The target here is an S9 family peptidase from an unclassified Okeania, a cyanobacterium, and the chain shown may be just one domain of it. Enzymes of this family cut peptides. The binder is a 65-residue minibinder: one strand, then a loop, then two helices. Keep in mind that nobody has measured any of this: the structures and the binding effects are all computed.

Target sequence: MNFAPDGSMATMVKYNQDGTRSLYIVTNQGEEREVLRTRPYGNILSAEFDPNKRIIYCLLTQVVQKGEEYQEQPYIAAFDLKRNLLRPLVILPNQQKINMDLSPDGLALLFDQIVTISNQEEEEENTKNTRKVSRLWMLPLDSKMPEDNSPWQLQPEELPRTGLNPKWFP

The site is mostly strand, centred on the target's Thr61 to Val63 and Gln65 to Pro74, with Gly19 and Leu45 alongside. Loops frame it: Gln17 and Asp18, Pro40 to Asn43, and Pro93 to Ile98. It mixes greasy patches with several acids (Glu68, Glu69, Glu72). Each design below is compared with the working design, meaning the best one so far.

Starting binder sequence: DKYETWKFPNMYGDLLFTVDFREDSTPEERIRQLENMIKIAERDGDFRKAYFLAVHLENVEREAN

Predicted starting complex, target first:
Amino acid sequence: MNFAPDGSMATMVKYNQDGTRSLYIVTNQGEEREVLRTRPYGNILSAEFDPNKRIIYCLLTQVVQKGEEYQEQPYIAAFDLKRNLLRPLVILPNQQKINMDLSPDGLALLFDQIVTISNQEEEEENTKNTRKVSRLWMLPLDSKMPEDNSPWQLQPEELPRTGLNPKWFP
Amino acid sequence: DKYETWKFPNMYGDLLFTVDFREDSTPEERIRQLENMIKIAERDGDFRKAYFLAVHLENVEREAN
Repeated sequence: MNFAPDGSMATMVKYNQDGTRSLYIVTNQGEEREVLRTRPYGNILSAEFDPNKRIIYCLLTQVVQKGEEYQEQPYIAAFDLKRNLLRPLVILPNQQKINMDLSPDGLALLFDQIVTISNQEEEEENTKNTRKVSRLWMLPLDSKMPEDNSPWQLQPEELPRTGLNPKWFP
Repeated sequence: DKYETWKFPNMYGDLLFTVDFREDSTPEERIRQLENMIKIAERDGDFRKAYFLAVHLENVEREAN
């Protein structure tokens, strides 16, 4: 459950009996309104209001085919409350942990990406030869969201980390 | 005895299940196999597996036309 900045309402994710997930808005008076349901399937991992309660930024999943695989792919989307329209923003790789956080002014989303690094100088191939590191990304939200059904095209930027250097690669 | 293997990992990359078709199987045989797997998944309450199999079945059916 995530509260809007003014505390007047919150997002809530409910698990349905048919395996779908529903996103609800819950008011401080206890009223509930369903705004999104993942038909026929999908997870709702996180949902945050923008400061003006016009958009809910969601971390979702969907099924995609890649070669001879069917993967559950995470992605970030903006739900336009006025138009009842979900806009995909960022496609994420499959990863063990996904975090998303909206800045207090609503002008940026932070998210992480876990990247696997292989050490090829070791002669034994086992799962413990791989390392995972976290990259931090920012999605600028300072452009205007379209007022029609057009995509909202935004460019994520990888954030530099203070003290990081190429020594992370063996 | 050769098989065509389709993989179904979760979003974390863990392999949850596979579908294995004989390489010489017909589209009709693959459809029947998927339909049976879907029935089993629904009986077991595994709605995620049932959905992923249904997406695969739709693709197999589309390619058979």

The first design carries E4Q, Y51W and F52M. This trio is expected to improve binding, so it becomes the working design. The starting binder has no reliably predicted pose, so there are no old contacts to compare. In the new model, Trp51 on the second helix lies against the target's Pro40, Tyr41 and Gly42, Met52 makes light contact with Val63, Tyr70 and Glu72, and Gln4 just reaches Glu68. A broad aromatic probably suits the Pro40–Tyr41 patch, but the three mutations can't be separated.

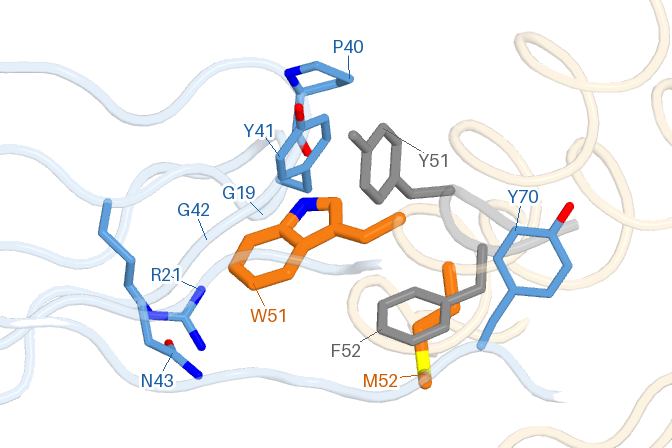
Y51W and F52M near the target's Pro40, Tyr41, Gly42 and Tyr70, with the old side chains in gray, the new ones in orange and the target's residues in blue. Each close-up shows one of several predicted models, with close polar atoms joined by dashes; a bond that most other predictions lack is treated as absent in the text.

Next, P9Y alone, in the binder's strand. The P9Y variant of the binder gains a great deal of predicted affinity and is carried forward. Pro9 already touches the target's Glu69 and Gln71. Tyr9 keeps both and adds backbone-to-backbone hydrogen bonds with Tyr70 and Glu72. Proline is a poor strand former, so the likely gain is a binder strand that pairs properly with the target's edge.

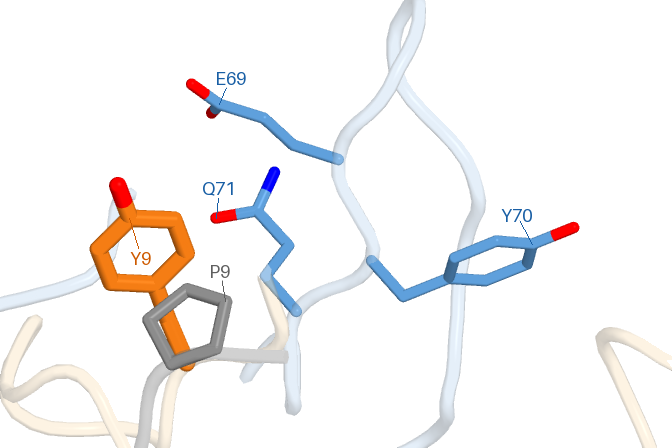
P9Y beside the target's Glu69, Tyr70 and Gln71.

Now N10D, in the loop just after that strand. Note: N10D is expected to leave the complex with the target essentially unchanged, so the working design keeps Asn10. Either residue hydrogen-bonds to the target's Asn94 through its own backbone, which the side chain swap leaves intact. That probably explains the tie.

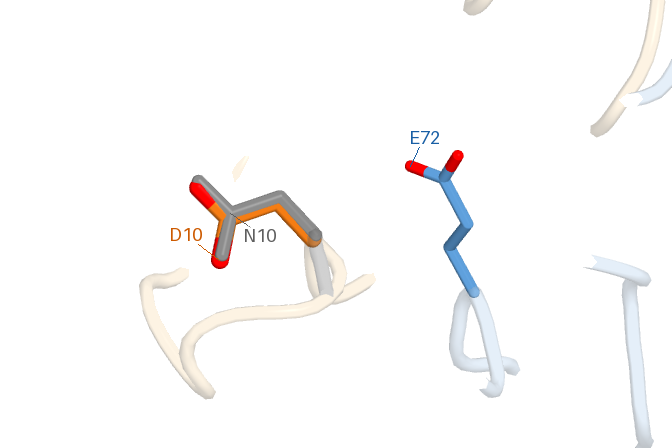
N10D, drawn with the target's Glu72.

Another design combines Y9F, M11S and H56K. With these in place, the binder appears to underperform the working design by a wide margin, and they are dropped. Phe9 keeps every contact of Tyr9, and Lys56 still touches the target's Tyr70 but loses a hydrogen bond to it. Position 11 changes most: Met11 fills a pocket formed by Leu45, Thr61, Glu72 and Ile98, while Ser11 touches only Glu72 there. Serine is probably too small and polar for that pocket, though the trio isn't split.

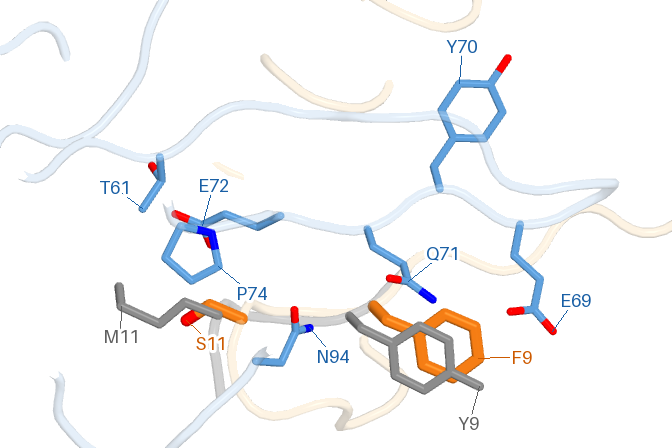
Y9F and M11S with the target's Thr61, Glu69, Tyr70, Gln71, Glu72 and Asn94.

The same pocket comes up again with M11R, W51H and V55F. The complex formed by the target and the binder bearing these mutations is likely looser than with the working design, which stays as it was. Arg11 forms a salt bridge with the target's Glu72 but gives up Thr61 and Ile98, and the binder's Arg48 loses its own salt bridge to Glu72. The new charge pair probably replaces the old one rather than adding to it. His51 still touches Pro40 and Tyr41, and Phe55 keeps Val63 and Tyr70.

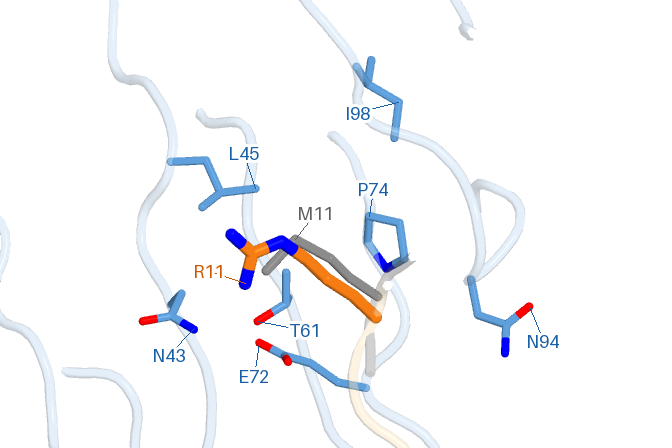
M11R near the target's Leu45, Thr61, Glu72 and Ile98.

Back to the loop with a single change. Mutant: N10I; predicted classification: strongly affinity-reducing. It is not kept. The backbone hydrogen bond to the target's Asn94 disappears, Ile10 sits against Ile91 instead, and the whole binder docks differently. A greasy side chain probably doesn't suit this polar spot.

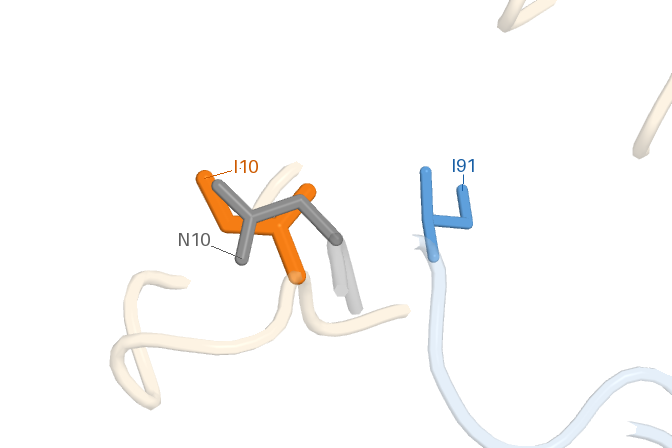
N10I beside the target's Ile91, with the old binder laid onto the new pose.

W6F, Y9K and W51Y come as a set. They are expected to weaken binding, and the working design stands. On the strand, Trp6 covers the target's Gln65, Glu68 and Tyr70, while Phe6 reaches only Glu68. Lys9 gains a salt bridge with Glu69 but no longer touches Gln71. On the helix, Tyr51 keeps Pro40 and Tyr41 and loses Gly19 and Thr20. The smaller aromatics probably cover less surface, which the added charge pair doesn't make up for.

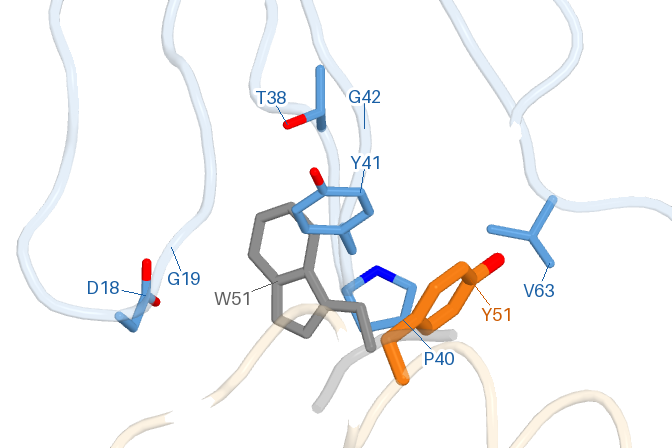
W51Y near the target's Gly19, Pro40, Tyr41 and Val63.

Three helix positions change in F47Y, V55A and N59K. The variant of the binder keeps its predicted affinity, roughly, and the working design is not replaced. Tyr47 sits on the target's Asp18 and Gly19 just as Phe47 does. Ala55 keeps Tyr70 but loses Val63, and Lys59 gives up hydrogen bonds to Gln65 and Tyr70. The contacts don't show what offsets those losses.

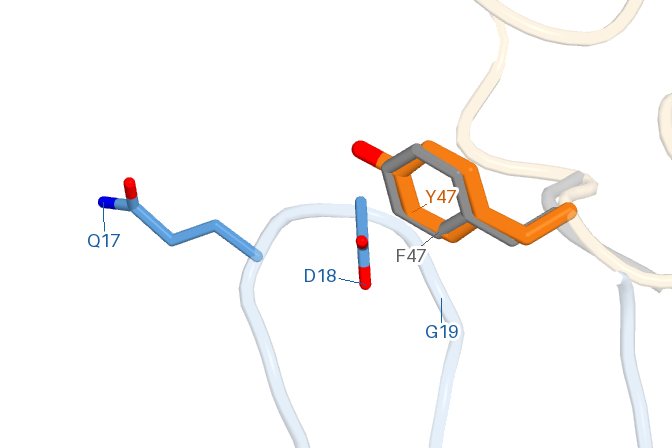
F47Y against the target's Gln17, Asp18 and Gly19.

K7R, N10D and A54S go in together. Note: this set is expected to strengthen the complex with the target, and it becomes the working design. The direct contacts hardly move: Arg7 keeps the strand pairing with the target's Glu68 and Tyr70, Asp10 keeps the backbone bond to Asn94, and residue 54 has no steady contact either way. Trp51 shifts to touch Gln62 and Val63. N10D alone made little difference, but the contacts don't settle which mutation helps.

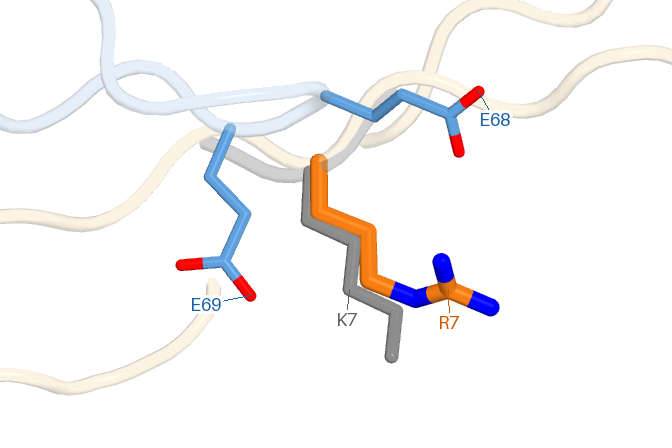
K7R near the target's Glu68 and Glu69.

Next come Y9L, Y12F and R48A. With them in place, the binder appears to underperform the working design, so they are left out. Leu9 keeps the strand pairing, and Phe12 loses a backbone hydrogen bond to the target's Gln96 along with its contact with Ile98. Ala48 loses both the salt bridge to Glu72 and the contact with Tyr41. Arg7 picks up a salt bridge to Glu69, which evidently isn't enough. Losing the positive charge at 48 probably hurts, but it isn't isolated.

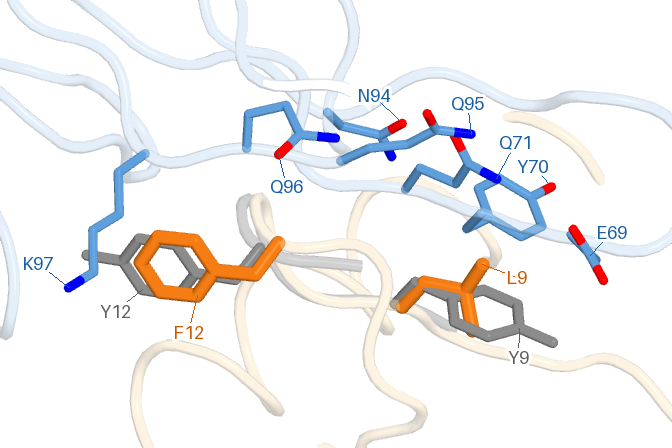
Y9L and Y12F with the target's Glu69, Tyr70, Gln71, Gln95 and Gln96.

F47L, M52N and N59D again sit on the second helix. The complex formed by the target and the binder bearing them is likely much looser than with the working design, which is retained. Leu47 keeps the target's Gly19 but not Asp18, Asn52 trades Tyr70 and Gln71 for Val63, and Asp59 loses Gln65 while still bonding to Tyr70. The likeliest common thread is less greasy surface, though no single change can be blamed.

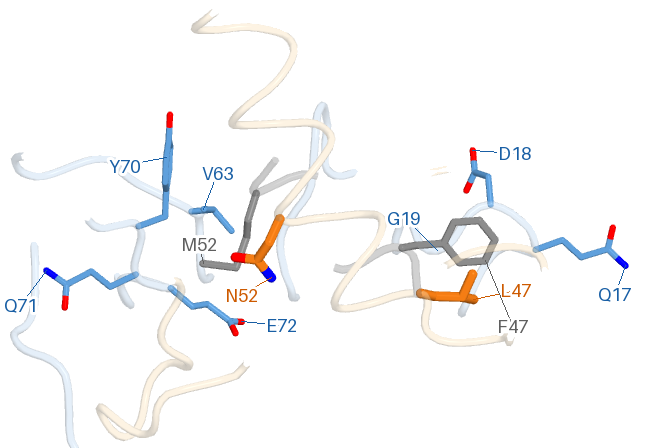
F47L and M52N near the target's Asp18, Gly19, Val63, Tyr70 and Gln71.

Mutant: D10S, Y12R, N59E; predicted classification: strongly affinity-reducing. None is carried forward. The loop comes away from its seat: Ser10 and Met11 lose their backbone hydrogen bonds to the target's Asn94, and Arg12 only grazes Gln95 and Gln96, where Tyr12 also covers Ile98. Glu59 makes just light contact with Gln65 and Tyr70. Arginine probably covers Ile98 less well than an aromatic does.

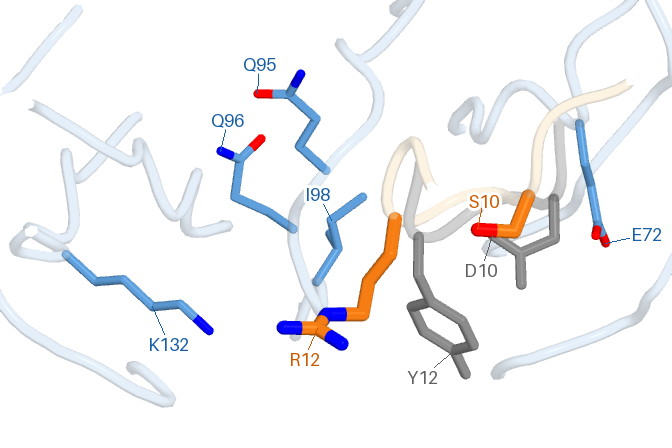
D10S and Y12R near the target's Glu72, Gln95, Gln96 and Ile98.

F8A, D10E and D14M span the strand and loop. Together they are expected to weaken binding severely, and the working design holds. Phe8 rests on the target's Tyr70, and Ala8 touches nothing steadily. Glu10 loses the Asn94 bond, Met14 lightly meets Gln153, and the binder docks in a different pose. Removing the aromatic ring at 8 probably costs grip, but three changes are mixed here.

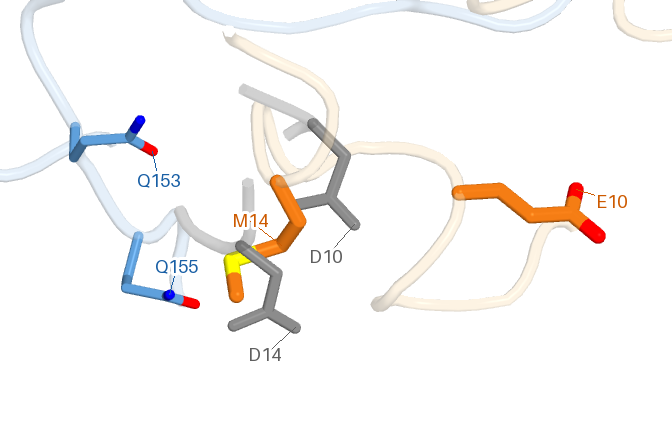
D10E and D14M near the target's Gln153 and Gln155, with the old binder laid onto the new pose.

Another set is Q4E, R48V and W51F. The variant of the binder loses predicted affinity and is set aside. Glu4 puts a negative charge close to the target's Glu68, where Gln4 makes a hydrogen bond. Val48 keeps Tyr41 but not the salt bridge to Glu72, and Phe51 drops Gly42 and Gln62. The two charge changes both run against an acidic surface, a probable part of the loss.

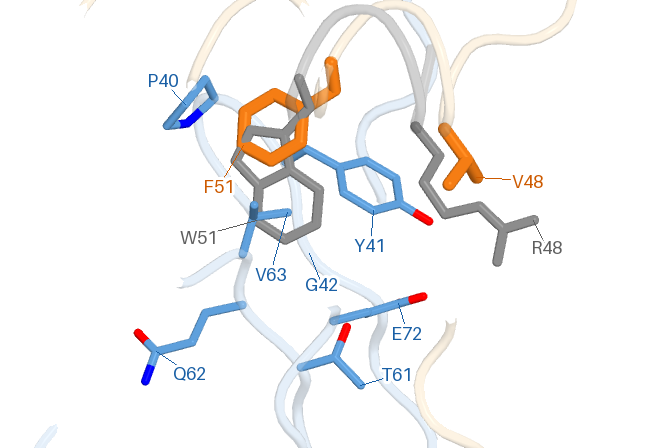
R48V and W51F near the target's Pro40, Tyr41, Val63 and Glu72.

R7I, D10Q and G13I follow. Note: this trio is expected to weaken the complex with the target severely, and the working design stays. The binder moves to another pose: Ile7 loses the strand pairing with the target's Glu68 and Tyr70, Gln10 loses Asn94, and Ile13 settles on Pro88, Leu89 and Ile91. The added greasy bulk at 13 probably favors that other spot.

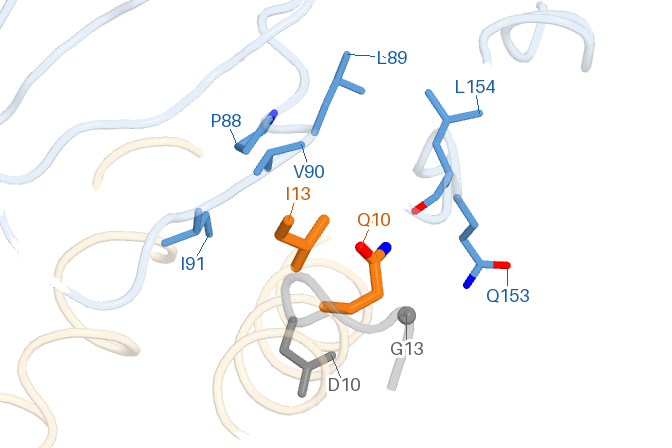
D10Q and G13I near the target's Pro88, Leu89, Ile91 and Gln153, with the old binder laid onto the new pose.

The next design has R7L, D10Q and H56K. With these in place, the binder appears to fall far short of the working design, and they are rejected. No reliable pose is predicted, so there are no new contacts to read. What is at stake is the strand pairing at 7, the Asn94 bond at 10 and His56 against the target's Tyr70. The cause stays open.

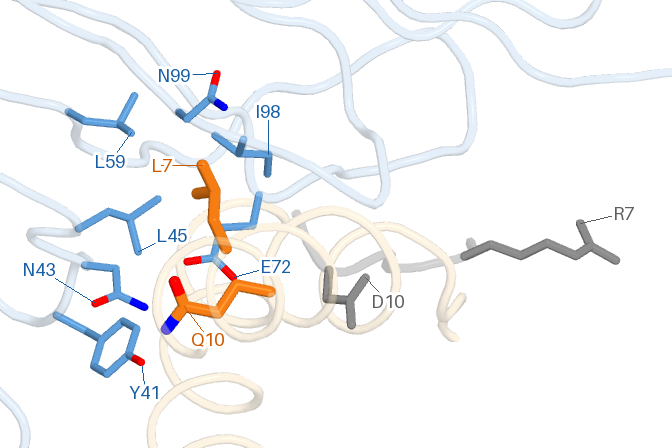
R7L and D10Q near the target's Tyr41, Leu45, Glu72 and Ile98, with the variant laid onto the earlier design's pose.

That was the last trial, so the best design overall is the one that gained K7R, N10D and A54S on top of P9Y and the first trio. It is predicted to bind far better than the starting binder, with a confidently modelled interface.

Final binder sequence: DKYQTWRFYDMYGDLLFTVDFREDSTPEERIRQLENMIKIAERDGDFRKAWMLSVHLENVEREAN

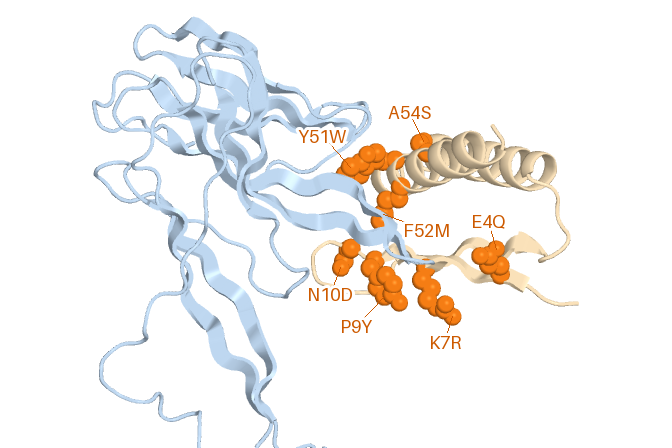
The whole final complex, with the target in pale blue, the binder in pale orange and the side chains that differ from the start as orange spheres.

So what does this target want? The predictions favor a binder strand that pairs with the target's Glu68 to Glu72 stretch. Position 9 should not be proline, the clearest lesson because P9Y was tested alone. Tyrosine is the best choice seen there; Phe, Lys and Leu all sit in losing combinations. Keep Trp6 and Phe8 as large aromatics.

At position 10, Asn and Asp both work and isoleucine alone does not; Ser, Glu and Gln appear only in losing sets. Met11 suits the pocket around Leu45, Thr61 and Ile98, and Tyr12 suits Gln96 and Ile98.

On the second helix, the predictions favor Trp51 over Pro40 and Tyr41, Arg48 facing Glu72, and Met52 near Tyr70. Position 47 seems to accept Phe or Tyr. Asn59 looks safer than an acid, while lysine there is tolerated in one neutral set. Avoid adding negative charge near Glu68, and don't count on a new salt bridge to pay for lost greasy contact. Most of these points rest on grouped mutations, so treat them as leads to test one at a time.